Designing a minibinder against a Desulfitobacterium YwgA family protein

The site on this YwgA family protein from Desulfitobacterium poses a problem of mixed chemistry. Nonpolar side chains from its N-terminus and nearby helices lie among lysines, acidic residues and a histidine. A binder has to cover the oily surface while leaving the charged groups either a partner or access to water. Every effect on binding described here, like every structure, is computed rather than measured.

Target sequence: MFKGESYLLEILTSVGDIKGRKKFQKIVHLLENKGMEPIYRYKYHHYGPYSSDLQLEIDLLVHKGLVKEEFENGTYSYKITDKGTEFKEKVSAYNNINIDKDLLIKLNEKDASFLELLSTYVFLRDYGRSEDEAKEETLKLKPHLKGYMDKVLSFYRESLLN

Starting binder, 86 residues: SKKDKELKNLAYYAADLLKGYLEVKGFDVDAKYKLKIEKGKKPDLTLEVYAKDYLDPDLIRAARKMVAKRVDPNVFNVKIEFLLRN

In silico complex, binder last:
């Protein structure tokens, strides 16, 4: 019952807020890659992997007042509301939500450029690219982010492979 | 009972989220629910959408899929009715 909503509301509860529209997309994508229940389908877009189904669900939660979207200092912030907490609690008996909260916190601490590069690399690996192929193609797609690449590969090996 | 109150909350949220979905798609609708709880039977949930204009069949199909992803058939026997209002 309301599984996608429950996952998104639990994510926001666990980290307090997420600062960035695209960041929310990247965090969910990477959590699913690490073994969170796959709910959304991703396609490659201008800013990396993107799910229109996920964006629609975020927009619906904002529209119904379960999530608050605020524009502050040039970026969007997403936070669960009291109404969202009530919804999550009232449906909790019908969902078994399993989120790697340590990974979630680590991902939310990264900036958007790091997550854009990481999500692109992960997307290519999921489509069958080797490590070297995925690295090379990621850098071709995002040459302006190459300074992040070593940190992204280290994070992937330490946090996403196991 | 506590179980009946939980079922009413879920029915309300299903109707409310269906309304919100159609509003995000650009349609001004109302949505209500009818819940029939009988001992020993799976509850019947009817979601009723009231619109001033005919909704496109593709939109209706998408709305049915949206509800099917969110409302567990093991919890409710779900029916959705699209009704025209003046």
């Amino acid at each position: 019952m309301f599984k996608g909503e429950s996952y998104l509301l639990e994510i926001l509860t666990s980290v307090g807020d997420i600062k960035g529209r695209k960041k929310f997309q990247k965090i969910v994508h990477l959590l699913e890659n690490k073994g969170m229940e796959p709910i959304y389908r991703y396609k490659y877009h201008h800013y990396g992997p993107y799910s229109s189904d996920l964006q629609l669900e975020i927009d619906l939660l904002v529209h119904k007042g379960l999530v608050k979207e605020e524009f502050e200092n040039g970026t969007y912030s997403y936070k669960i509301t009291d109404k969202g907490t009530e919804f999550k609690e009232k449906v909790s008996a019908y969902n078994n939500i399993n989120i790697d909260k340590d990974l979630l916190i680590k991902l939310n601490e990264k900036d958007a450029s790091f997550l854009e590069l990481l999500s692109t690399y992960v997307f290519l690996r999921d489509y069958g690219r080797s490590e070297d192929e995925a690295k090379e193609e990621t850098l071709k797609l995002k040459p302006h982010l190459k300074g992040y690449m070593d940190k992204v590969l280290s994070f992937y090996r330490e946090s996403l492979l196991n | 009972s506590k179980k009946d109150k939980e079922l009413k909350n879920l029915a309300y949220y299903a109707a409310d989220l269906l309304k919100g979905y159609l509003e995000v798609k650009g349609f001004d609708v109302d949505a209500k629910y009818k819940l029939k709880i009988e001992k020993g039977k799976k509850p019947d949930l009817t979601l009723e959408v009231y619109a001033k204009d005919y909704l496109d069949p593709d939109l209706i199909r998408a709305a049915r899929k949206m509800v099917a992803k969110r409302v567990d058939p093991n919890v409710f026997n779900v029916k959705i009715e699209f009704l025209l209002r003046n």

The binder's first helix supplies much of the starting interface. Its L10, Y13 and L17 together cover target M1, F2, L60, F87, K90, V91 and Y94. Binder K3 and E6 hydrogen-bond to target Y94, binder D16 pairs with target K64, and binder E23 and V24 meet target H63. From the second helix, K69 pairs with target D53, while R70 makes a backbone hydrogen bond to target F2 and salt bridges to target E5 and E57.

After D16N/L17G/G20A, the binder is predicted to show a large loss in affinity relative to the starting design. These first-helix mutations remove the charge that pairs with target K64, delete the leucine side chain covering target F2, L60 and F87, and add a methyl where glycine skims target L60, H63 and K64. The variant cannot be placed reliably on the target, and any of the three changes could be responsible.

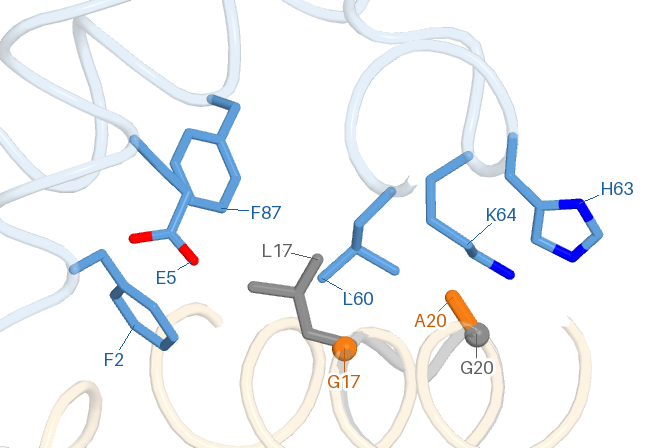
L17G and G20A, laid onto the earlier design's pose near target F2, L60, H63, K64 and F87, with old side chains gray, new ones orange and target residues blue. Here and below, any dashes link polar atoms that lie close in one sampled model; the discussion ignores those that don't recur across predictions.

L7V/A14F is worth a look, because it impairs predicted binding. Binder position 7 makes no lasting contact with either side chain. At 14, an alanine that grazes target F2 becomes a ring resting on target M1 and F2, and binder V24 gains target L60. However, binder L10 loses target V91, and binder L17 loses target L60 and F87. The added bulk may lever the first helix away from its existing contacts.

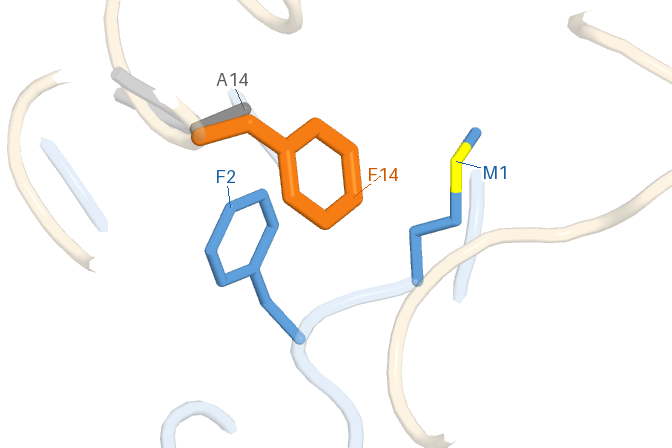
A14F beside target M1 and F2.

The L10W/A14Y variant is expected to bind the target much less tightly than the starting design. Binder L10 normally fits among target M1, F2, V91 and Y94, with binder A14 one helical turn away. With both enlarged, no dependable bound arrangement emerges, perhaps because two large rings compete for the limited room around target F2.

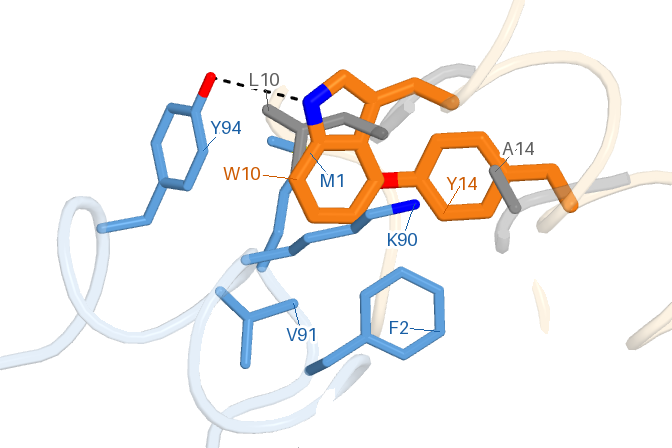
L10W and A14Y with target M1, F2, K90, V91 and Y94.

Predicted affinity for the L10W/A14F/E23F variant goes down sharply. It enlarges the same two binder positions and also gives up the glutamate that hydrogen-bonds to target H63. Again the complex is too uncertain for its contacts to be read. Crowding would fit all three variants with an aromatic residue at 14, although none tests that change alone.

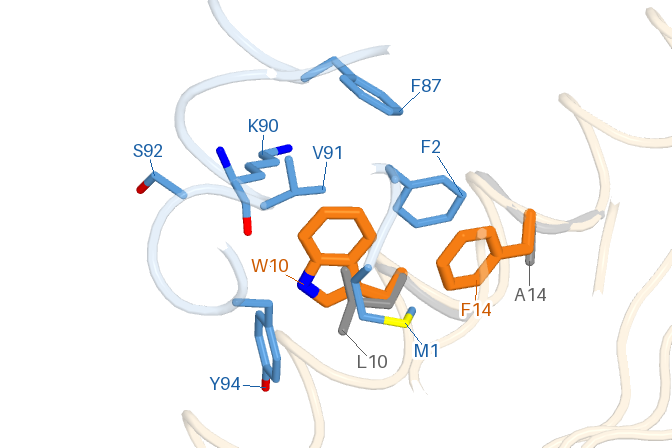
L10W and A14F, laid onto the earlier design's pose near target M1, F2, F87, V91 and Y94.

The N9S/L10F/R70P variant's modelled grip on the target is looser than before. Binder F10 reaches the same target residues as leucine, and S9 gives up only a glancing contact with target K90. Proline at binder position 70 still touches target F2, but the backbone hydrogen bond and the salt bridges to target E5 and E57 disappear. Proline has neither a backbone NH nor a charge, making it the likeliest cause. Binder Y21 picks up hydrogen bonds to both glutamates, apparently without making up the difference, and the starting design stands.

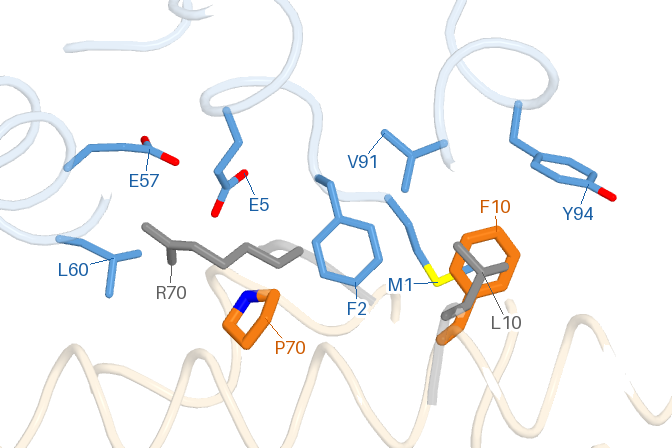
L10F and R70P with target M1, F2, E5, E57, V91 and Y94.

Adding N9I/Y13F to the binder should make predicted binding much tighter. On the first helix, I9 lies against target K90, which asparagine hardly reaches. Binder F13 keeps the tyrosine's contacts with target F2, F87 and K90 and adds V91, while binder L17 gains target E5. Isoleucine plausibly suits the lysine's hydrocarbon stem, and a ring without a hydroxyl may settle better into the nonpolar patch. Their contributions cannot be separated, and both are carried forward.

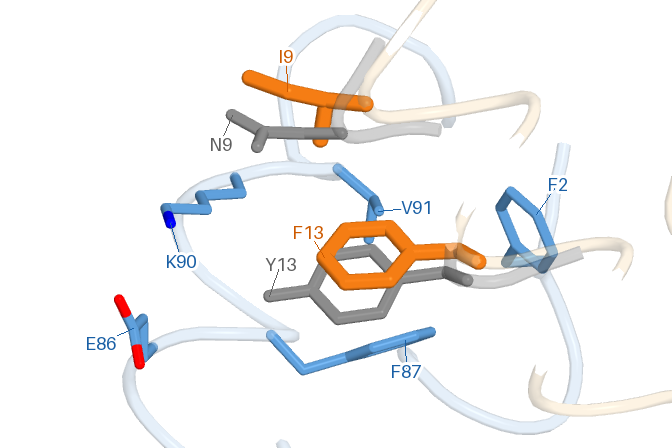
Y13F and N9I with target F2, E86, F87, K90 and V91.

After L17H/E23R/V24A, the binder is expected to lose much of its affinity relative to the best design so far. Histidine puts a polar ring where leucine covers target F2, L60 and F87, arginine replaces the hydrogen-bonding partner of target H63, and alanine shortens a side chain resting on target D59 and H63. No trustworthy complex results. Both variants that replace binder L17 fare this way, which suggests that the leucine matters without proving it.

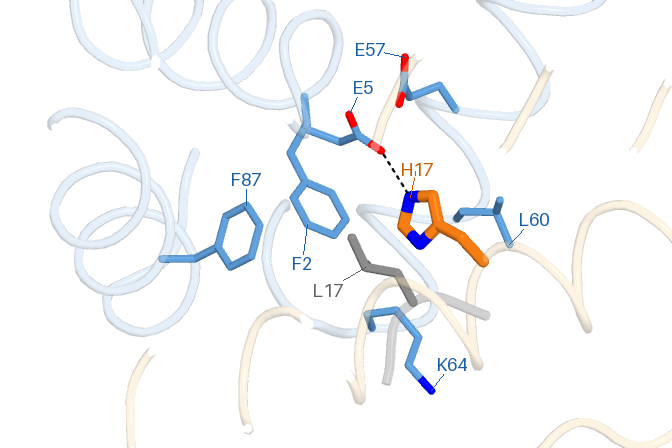
L17H with target F2, E5, E57, L60, K64 and F87.

L84K merits a look, because it leaves predicted binding about where it is. The position lies on the binder's third strand, and neither leucine nor lysine holds a contact with the target, so little effect is unsurprising. The mutation is not kept.

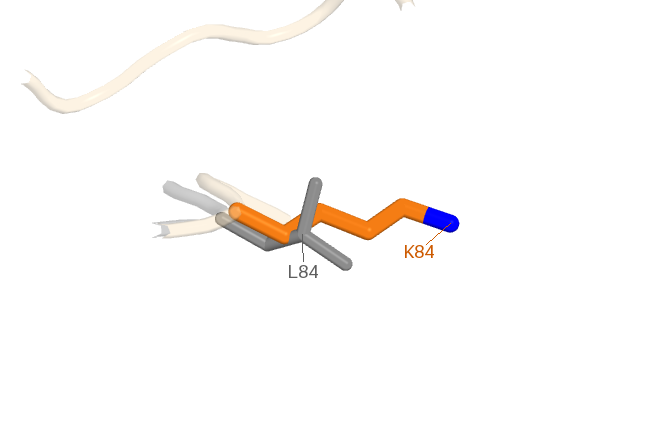
L84K on the binder, with no target residue near enough to draw.

The I9D variant should, by prediction, bind the target more tightly than the best design so far. Aspartate still lies against target K90, as isoleucine does, and also forms a salt bridge with it. Binder K3 regains its hydrogen bond to target Y94. This single mutation owns the gain, probably because a carboxylate complements the lysine's charged tip as isoleucine cannot. D9 is carried forward with F13.

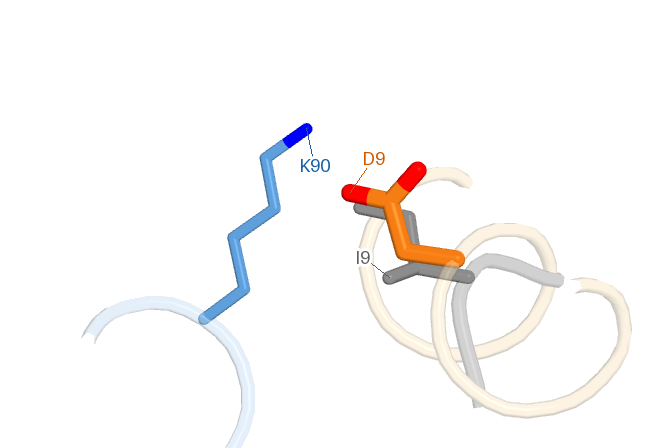
I9D beside target K90.

Predicted affinity for the G20F variant falls steeply. Glycine at this first-helix position only brushes the target, whereas phenylalanine presses on target D59, L60 and H63. Although some contacts appear elsewhere, binder F13 loses target K90 and V91, and binder L17 loses target E5. The likely explanation is that glycine lets the helix lie close, and a ring props it away. A lightly touching residue does not necessarily mark a cavity to fill.

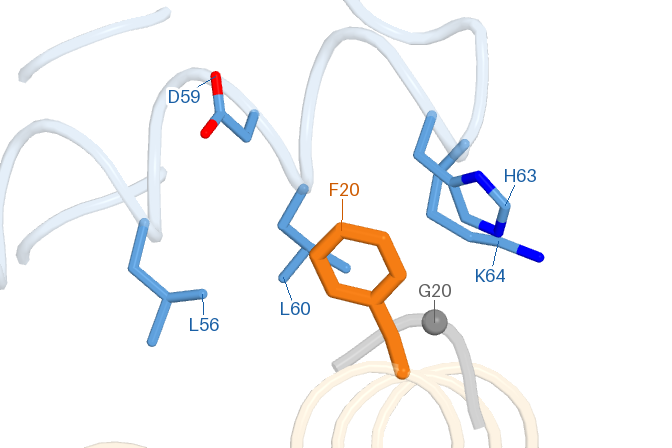
G20F with target L56, D59, L60, H63 and K64.

The Y50F/I60K/M66F variant's computed hold on the target is tighter than before. Binder positions 50, on the second strand, and 60, on the second helix, make no persistent target contact before or after. Binder F66 only grazes target L60, as methionine does. Elsewhere, binder L17 gains target K64, binder Y21 gains target L60, and binder K65 pairs with target D53, while some packing by binder D9, L10 and L17 lapses. The helices may settle differently, but the contacts do not clearly explain the gain. All three mutations are kept.

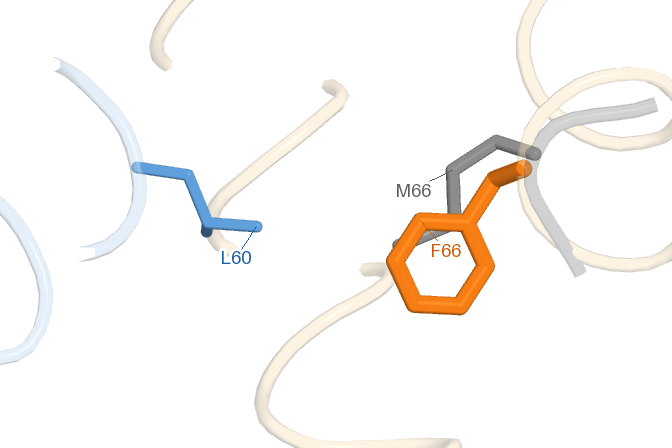
M66F beside target L60.

Adding K3I/E6L/V24N to the binder is predicted to make binding much weaker. The nonpolar replacements at the start of the first helix cannot make the side-chain hydrogen bonds that K3 and E6 can offer target Y94, and both bonds vanish. At the other end, N24 only skims target D59 and H63, where valine sits snugly, and binder E23 stops packing against target H63. The helix seems to loosen at both ends, though which matters more is unresolved.

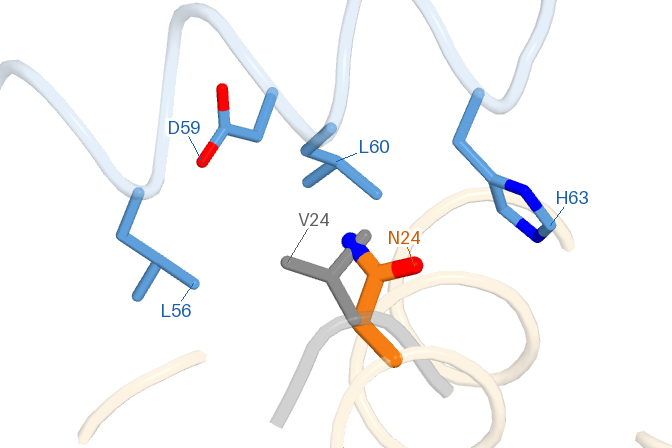
V24N with target L56, D59, L60 and H63.

After F13L/G20W, the binder shows a large computed loss in affinity relative to the best design so far. Binder L13 retains target F2 and F87 but loses K90 and V91. Binder W20 spreads across target L56, D59, L60, H63 and K64, while binder K3 and L10 lose target Y94 and V91 respectively. As with G20F, bulk at 20 appears to buy local contact at the expense of the earlier turns of the helix.

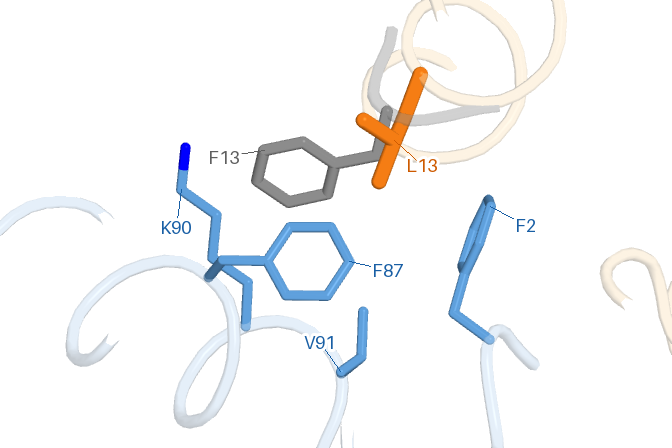
F13L with target F2, F87, K90 and V91.

D9H/F13V/Y21S is worth examining, because it severely impairs modelled binding. Binder H9 touches target K90 without the salt bridge, and the short V13 keeps target F2 and F87 but no longer reaches K90 or V91. Binder S21 still meets target L60, while binder K3 and L10 again lose target Y94 and V91. A weaker hold around target K90 and V91 is a plausible cause, and valine and serine are also relatively poor helix formers.

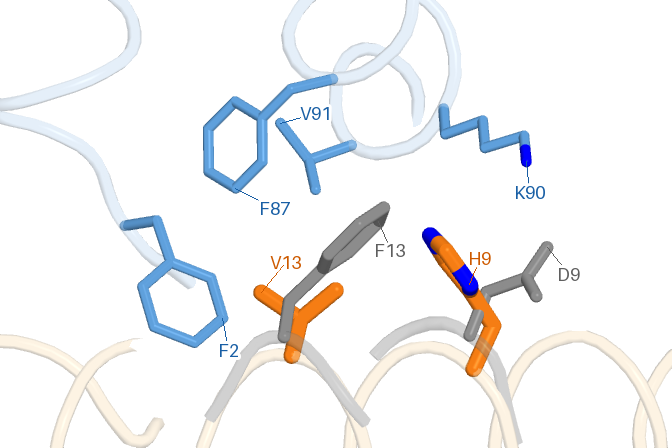
F13V and D9H with target F2, F87, K90 and V91.

The F13L/F50Y variant is expected to bind the target about as well as the best design so far. Binder L13 contacts target F2, F87 and K90, missing only V91, and the restored Y50 stays out of the interface. Unless the two changes offset each other, leucine is acceptable at 13, which points to G20W as the main liability in F13L/G20W. The salt bridge from binder D9 to target K90 also disappears without evident cost, so it may not be essential in every setting. The variant is not adopted.

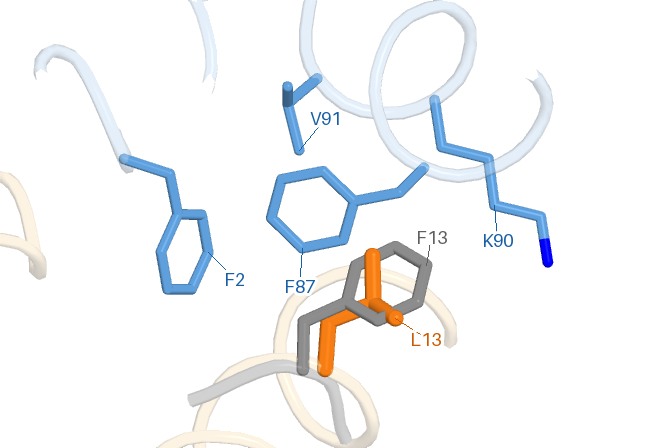
F13L among target F2, F87, K90 and V91.

The best design overall carries N9D/Y13F/Y50F/I60K/M66F. It is predicted to bind far better than the starting design, and its interface is modelled with confidence.

Final sequence: SKKDKELKDLAYFAADLLKGYLEVKGFDVDAKYKLKIEKGKKPDLTLEVFAKDYLDPDLKRAARKFVAKRVDPNVFNVKIEFLLRN

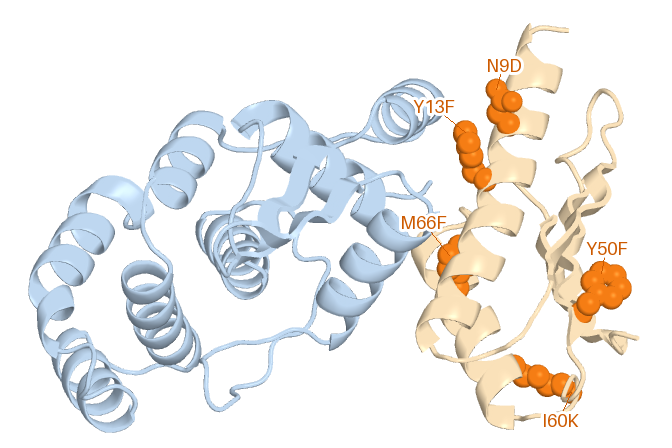
The whole final complex, with the target pale blue, the binder pale orange and the side chains that differ from the start as orange spheres.

The predictions favor a binder helix that lies close to the target and covers its F2, F87, V91 and Y94 with nonpolar side chains. On the binder, that means leucine at 10 and 17 and phenylalanine at 13, where leucine also seems tolerated. Position 14 does best left as alanine and position 20 as glycine. Aspartate is preferred to isoleucine at 9, opposite target K90. Binder F50, K60 and F66 help as a group, for reasons that remain unclear.

Around that core, the favored designs keep binder K3 and E6 for target Y94, binder D16 for target K64, and binder E23 and V24 for target H63. The second helix presents K65 and K69 to target D53, and R70 to target F2 and E5. Support for these positions comes from contacts and combined mutations, so their individual weights are unknown. The clearest thing to avoid is a large ring at binder position 20. The predictions also disfavor combinations that put aromatic bulk at 14 or tryptophan at 10, replace L17 with glycine or histidine, place proline at 70, or remove the polar partners of target Y94.